The target was an excinuclease from Acinetobacter, possibly just one domain of it.

Target sequence: MSIKNICIALALGVSGIASVQAADTIHQFNFKEAVDRAVADGVLDGTVKFYLAGTQAGGQVLQKGLVTNKKTNGFGKTAENACDHVLRSALIQFEKTAKSRGANAVTNITSFYKSNETRSTTTYDCAKGTAVAGVALKGDITKF

Starting minibinder sequence: DDDDYDFDKMAAFDRRFDFFDRMVDRLPYRLLRDFQREFNENGFANEEFDVDNFDDEFDAMMRLMRRFLRRHGLLA

Predicted starting complex, target first:
């Protein structure tokens, strides 16, 4: 898919050497708190447990390195609200996949934003721009 | 299972939405709230975008942006 981005630049009168950069702010939010809220709100049913890398050993890995990458409308929303929403979308996808394989956990979860793996035992990464918020996670579908 | 991650598709997904955000960042400040309202009113208020199925939604977003820019004299 080619990108047709030059028309906008011409219309806005942009010239010179300005580099186009991804200027999203990367936020780190507490992962366990977000999962707990999603369960409390009924978005997740609690039958699939989610573990950041380094926080849970063992289990039978049924599918290794599954990636989910979700974006949502962040326009007019705080980073906290938009990121919580898009994380839930990613967790719902992980829950569905785990259940479809007869699993009850997703383990070794890392942030995988722009294919850069970042490990944390407490937080997830969320990129928030003006209009778009995004979460990408990588994890193992695991049965205990 | 080594085929469950498509680097080219992920890069395109990330690149497209980064571009959209950069276009939004370049809007004159007086129009930002107007575009936000129109974007949300045209079905994107609660939109979730999936790496596996985003082309149609992104094209619709870009059509909306281009229409908005033309109405305000910012695109020929």
């Amino acid at each position: 898919m080619s990108i047709k981005n030059i028309c906008i630049a011409l219309a806005l009168g942009v010239s010179g050497i300005a580099s186009v950069q991804a200027a999203d702010t990367i936020h780190q939010f507490n992962f366990k708190e977000a999962v707990d809220r999603a369960v409390a709100d009924g978005v997740l049913d609690g039958t699939v447990k989610f573990y950041l890398a380094g926080t849970q050993a063992g289990g039978q890995v049924l599918q290794k390195g599954l990636v989910t990458n979700k974006k949502t409308n962040g326009f007019g929303k705080t980073a906290e609200n938009a990121c919580d929403h898009v994380l839930r979308s990613a967790l719902i996808q992980f829950e569905k996949t785990a259940k479809s394989r007869g699993a009850n956990a997703v383990t070794n979860i890392t942030s995988f934003y722009k294919s850069n793996e970042t490990r944390s035992t407490t937080t997830y990464d969320c990129a928030k721009g003006t209009a778009v918020a995004g979460v990408a996670l990588k994890g193992d579908i695991t049965k205990f | 299972d080594d085929d469950d991650y498509d680097f080219d598709k992920m890069a395109a997904f990330d690149r497209r939405f980064d571009f959209f955000d950069r276009m939004v960042d370049r809007l004159p400040y007086r129009l930002l709230r107007d575009f936000q309202r129109e974007f949300n009113e045209n079905g994107f208020a609660n939109e979730e975008f999936d790496v596996d199925n985003f082309d149609d939604e992104f094209d619709a977003m870009m059509r909306l942006m281009r229409r908005f820019l033309r109405r305000h004299g910012l695109l020929a």

All structures were computed, and every effect on binding was inferred by comparing predicted interfaces, not measured.

With D18E and L69P introduced in the first step, the binder's predicted affinity fell. The longer acid at position 18 kept the salt bridge to target K114 and still sat near the like-charged target D24. Position 69 made no steady target contact before or after, but proline may have disturbed the third helix there. The pose shifted, and binder R22 lost its salt bridge to target D24.

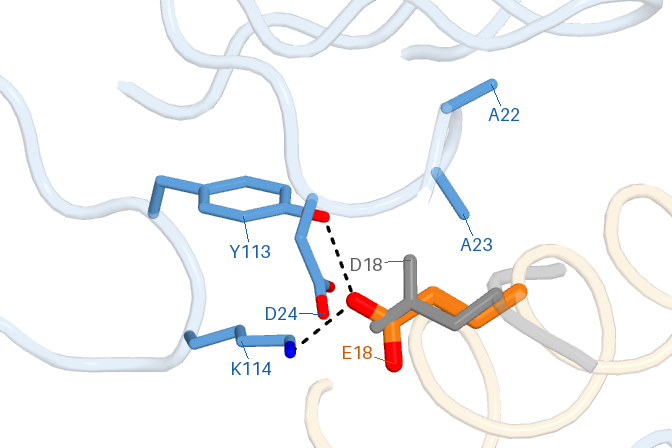
D18E near target D24 and K114, with the old side chain gray, the new one orange and target residues blue. Only one of the repeated predictions is pictured each time, with dashes for its possible hydrogen bonds; the text counts only contacts that most of the models share.

The computed effect of R16A and D21P was strongly unfavorable. Position 16 had no steady target contact. Binder D21, in the first helix, had hydrogen-bonded to the backbone of target T130, A131 and V132, whereas proline only rested against V132, and the pose moved. Losing those bonds and straining the helix were both plausible causes.

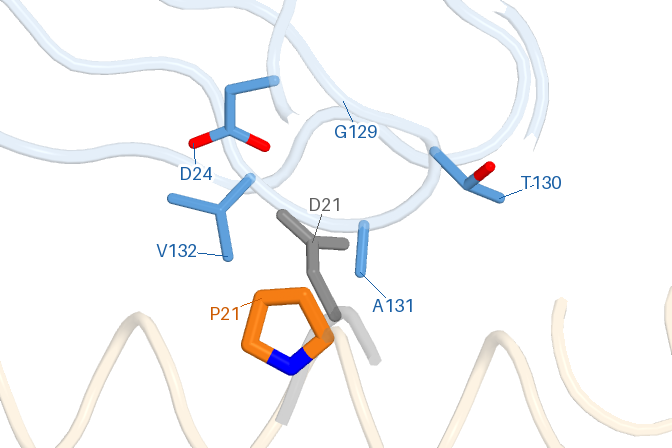
D21P with target D24 and G129 through V132.

Engineering in D14T and E48M gave the target a looser partner in the model. Binder D14 had formed a hydrogen bond to target N69 and a salt bridge to K71; the uncharged threonine kept only the packing against K114. In a binder loop, M48 traded hydrogen bonds to target H85 and S89 for packing against T72, H85, V86 and S89. The added packing apparently did not repay the lost polar contacts.

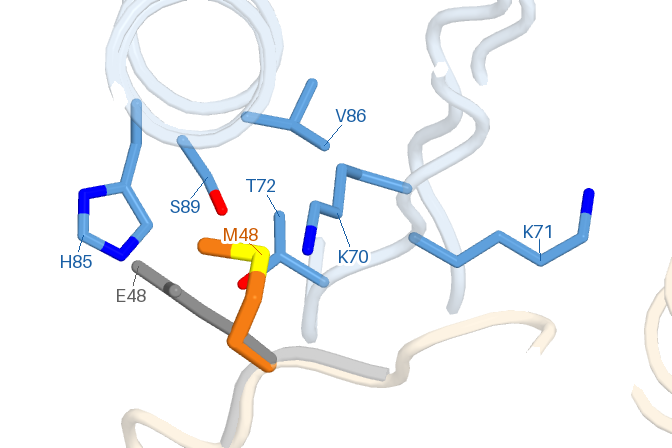
E48M with target T72, H85, V86 and S89.

For the variant with F13Q and L75F, expected binding was weaker than the parent sequence's. The ring of F13, in the first helix, had lain against target N69 and K71, while glutamine only grazed N69. Near the binder's C-terminus, position 75 lost its contact with target A11, and the pose shifted.

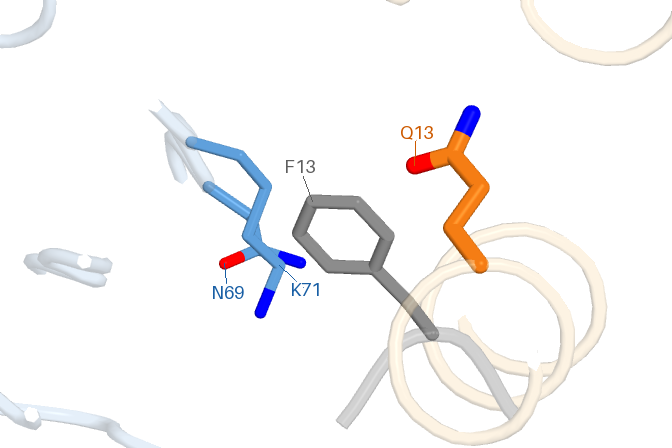
F13Q with target N69 and K71.

For this binder, D25Y with L69M hindered predicted binding. Binder D25 had hydrogen-bonded to target T130, which the bulky tyrosine scarcely reached, and binder R22 again lost its salt bridge. Position 69 still had no steady target contact.

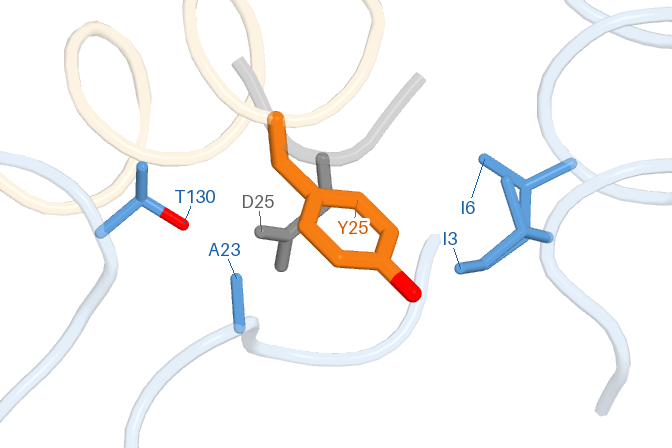
D25Y with target A23 and T130.

Under D21E and E48Q, modelled affinity held about steady, and the parent sequence was retained. Despite a shifted pose, E21 preserved the hydrogen bonds to the backbone of target T130 through V132, while Q48 still bonded to target H85, though not S89. The R22 salt bridge vanished here too, so its loss alone was a poor explanation for earlier declines.

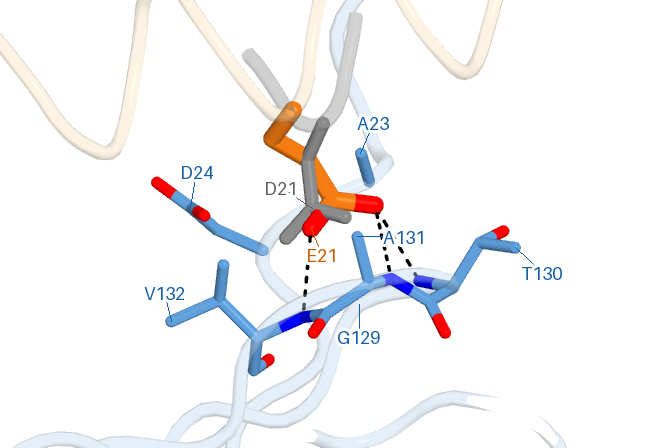
D21E with target D24 and G129 through V132.

With D4N and F13L in place, predicted affinity dropped. In the binder's N-terminal loop, N4 gave up a hydrogen bond to target Q63 and merely brushed Q63 through V67. L13 kept contact with target K71 but not N69, and the pose moved. Both replacements of F13 had now accompanied a decline, suggesting a preference for the ring, although neither was tested alone.

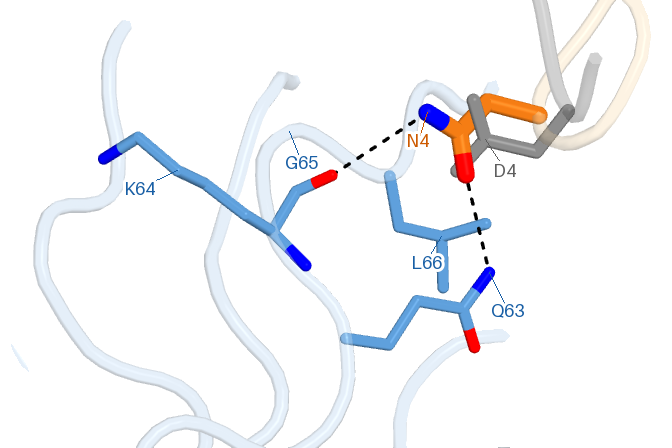
D4N with target Q63 through L66.

The modelled effect of D14V and M23T was severely unfavorable. No reliable pose emerged, so new contacts could not be read. Binder M23 had made no steady target contact, whereas valine at position 14 could not have reproduced the polar bonds to target N69 and K71. Both new residues were also beta-branched, which tends to destabilize a helix.

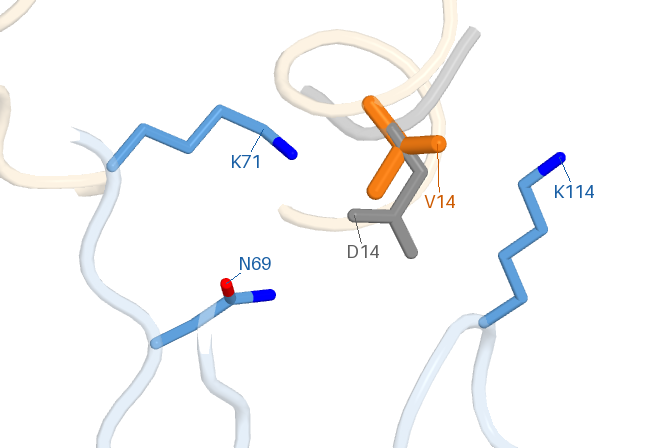
D14V with target N69, K71 and K114.

Building in R15L and L74I left the target with an essentially unchanged partner in the prediction, and neither edit was kept. Binder position 15 had no steady target contact either way, and position 74 gave up only a glancing touch on target A11.

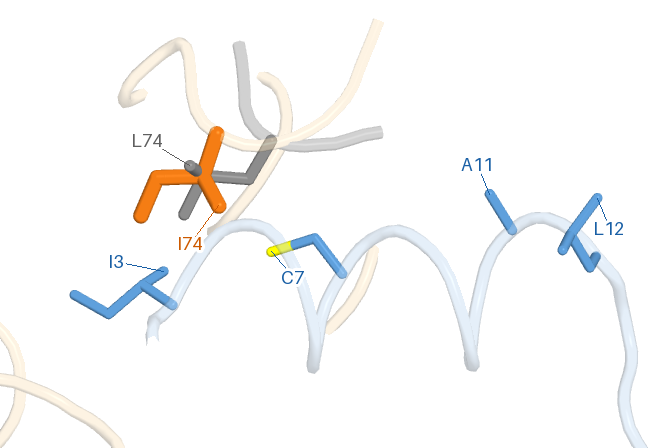
L74I with target C7, A11 and L12.

For V24K with A45S, expected binding was far weaker than the parent sequence's, and the model found no dependable pose. Binder V24 had packed against target F75 and T130, a partly nonpolar site that probably suited lysine poorly. Binder A45 had bonded to target N73 and K77 through its loop backbone, which serine could in principle also have done.

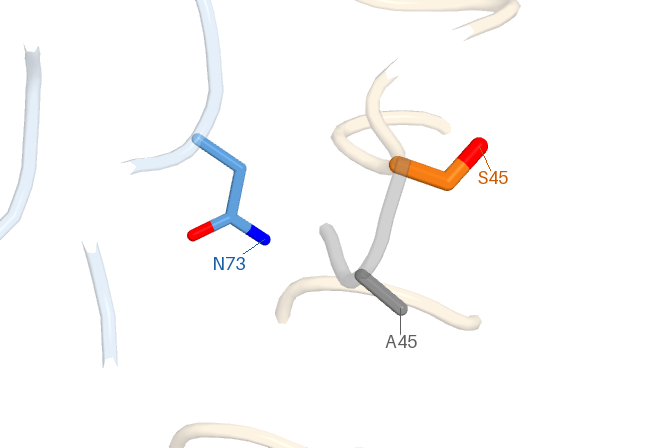
A45S with target N73.

D4V together with F17L helped predicted binding, and this variant became the parent sequence. L17, in the first helix, packed against target K71 and V132 as phenylalanine had. V4 made no steady target contact, but neighboring binder D3 now touched target Q63 and formed a salt bridge with R101. Binder F49 also gained packing against target N73, while several other contacts lapsed. The gain may have come from these indirect adjustments, and neither edit could be credited alone.

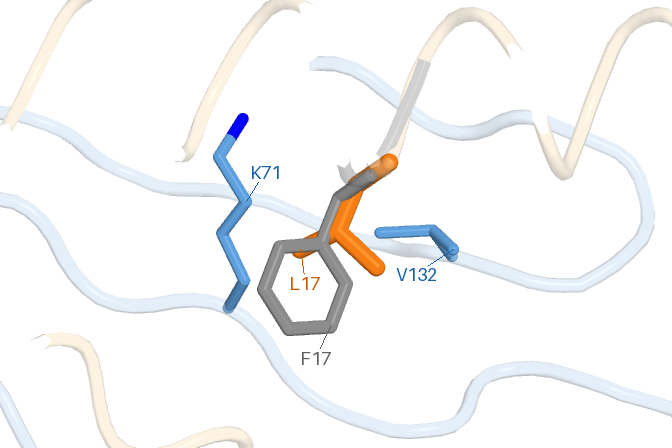
F17L with target K71 and V132.

Under F19L and R66I, computed affinity stayed about level, so the parent sequence stood. Binder position 19 moved its packing from target L10 to A11, and binder I66 and M62 picked up target C7. Extra nonpolar contact with the target's N-terminal stretch seemed to be worth little.

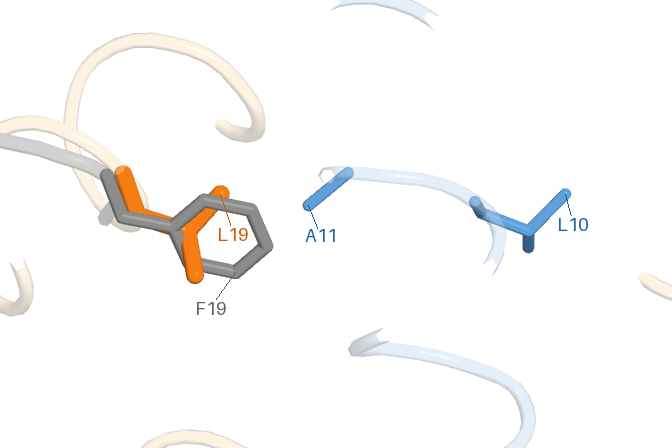
F19L with target L10 and A11.

With M10H and D21E introduced, predicted affinity rose, and both edits entered the parent sequence. Binder M10 had only packed against target N69, whereas histidine hydrogen-bonded to it. E21 kept the bonds to the backbone of target T130 through V132 and shifted its packing from V132 to T130, although binder D25 lost its bond to T130. D21E had been neutral alongside E48Q, which hinted at a role for H10, but the partner edit and background both differed.

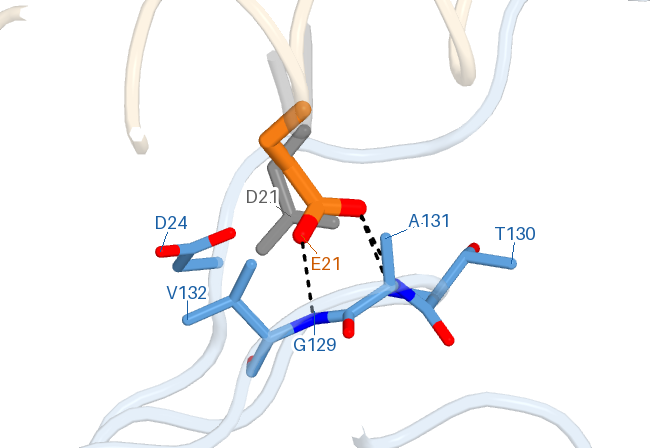
D21E with target D24 and G129 through V132.

The predicted effect of Q36A and F49W was roughly null, and they were not carried forward. In the second helix, A36 still touched target F75. The loop residue W49 kept phenylalanine's backbone hydrogen bond with target K71 and its packing along K71, T72 and N73, even as the pose shifted.

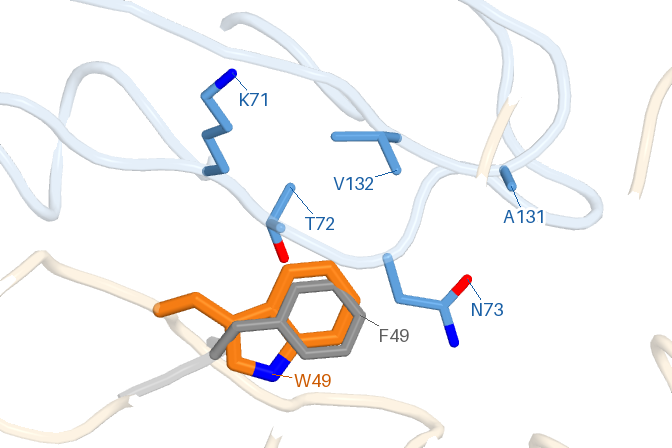
F49W with target K71, T72 and N73.

Engineering D2P and F49W into the parent sequence gave the target a partner of about the same modelled tightness, and again nothing was adopted. Binder position 2 lost only a faint contact with target R101, and W49 once more reproduced the contacts of F49. The site appeared to accept either aromatic ring.

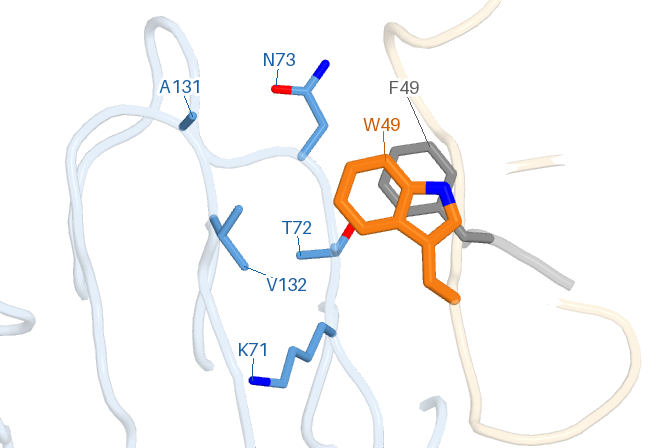
F49W with target K71 through N73, A131 and V132.

For E21N with E48T, we would expect much weaker binding than the parent sequence's. N21 still bonded to the backbone of target A131 and V132 but no longer to T130. T48 kept a hydrogen bond to target S89 but lost the salt bridge that E48 made with K70 in this parent. That bridge had also lapsed in both neutral F49W variants, making the lost carboxylate at position 21 the likelier cause.

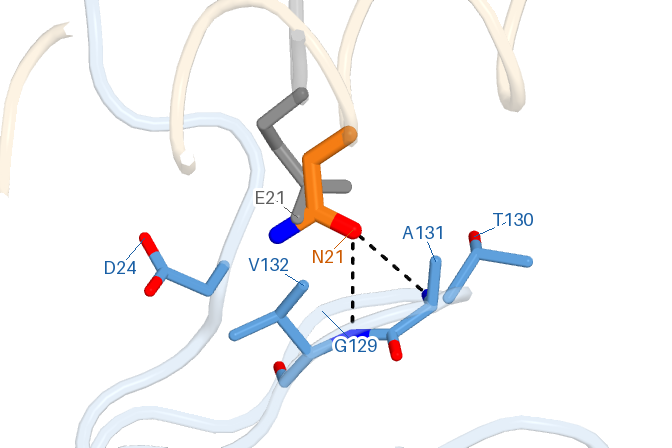
E21N with target D24 and G129 through V132.

For this binder, E47S with F49Q greatly hindered predicted binding. S47 lost the backbone hydrogen bond to target T72. Q49 left target K71 through N73 altogether and only skimmed I92, and in the altered pose binder H10 and D14 lost their bonds to target N69. Since tryptophan had been tolerated, an aromatic ring at position 49 probably helped hold this loop against the target strand.

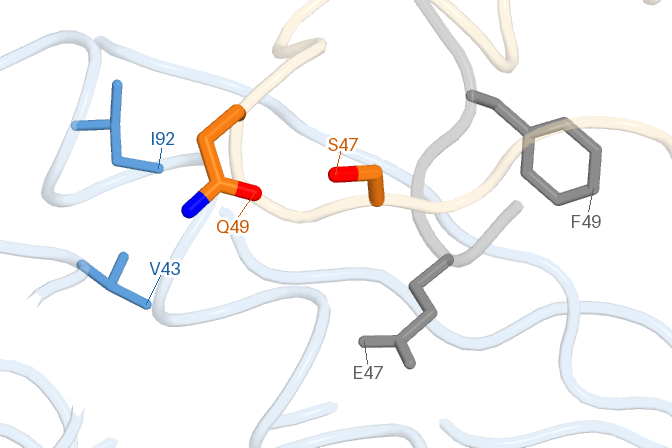
F49Q and E47S with target V43 and I92, the old binder laid onto the new pose.

The best design overall carried D4V, M10H, F17L and D21E. It had a confidently modelled interface and was predicted to bind far better than the start.

Final sequence: DDDVYDFDKHAAFDRRLDFFERMVDRLPYRLLRDFQREFNENGFANEEFDVDNFDDEFDAMMRLMRRFLRRHGLLA

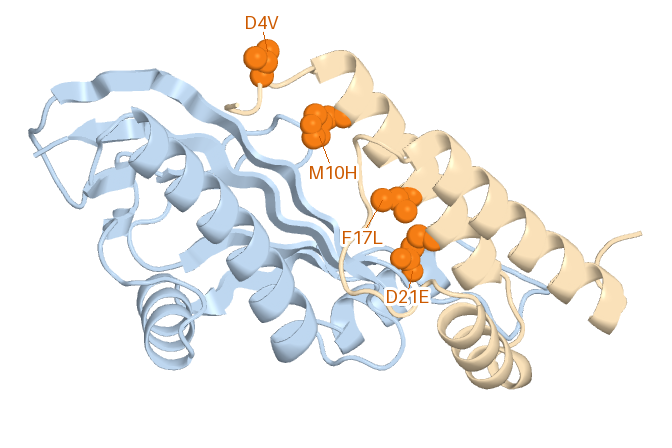
The final complex, with the target pale blue, the binder pale orange and side chains that differ from the start as orange spheres.

The predictions favored a binder whose first helix met the target with both polar and nonpolar side chains. H10 and D14 bonded to target N69, D14 also paired with K71, and F13 and L17 packed against that lysine. Position 21 appeared to need a carboxylate, from aspartate or glutamate, facing the backbone of target T130 through V132. Binder V24, F35 and F39 gave target F75 nonpolar cover, though the latter two were never varied. Binder loop residues 44 to 49 gripped target K71 through N73 by backbone hydrogen bonds, with an aromatic ring preferred at 49.

Because edits came in pairs, these preferences remained inferences. The predictions argued against removing the acids at binder positions 14 and 21, replacing F13 with smaller side chains, placing lysine at 24 or glutamine at 49, and putting proline inside a helix. They offered little reward for added packing against the target's N-terminal stretch.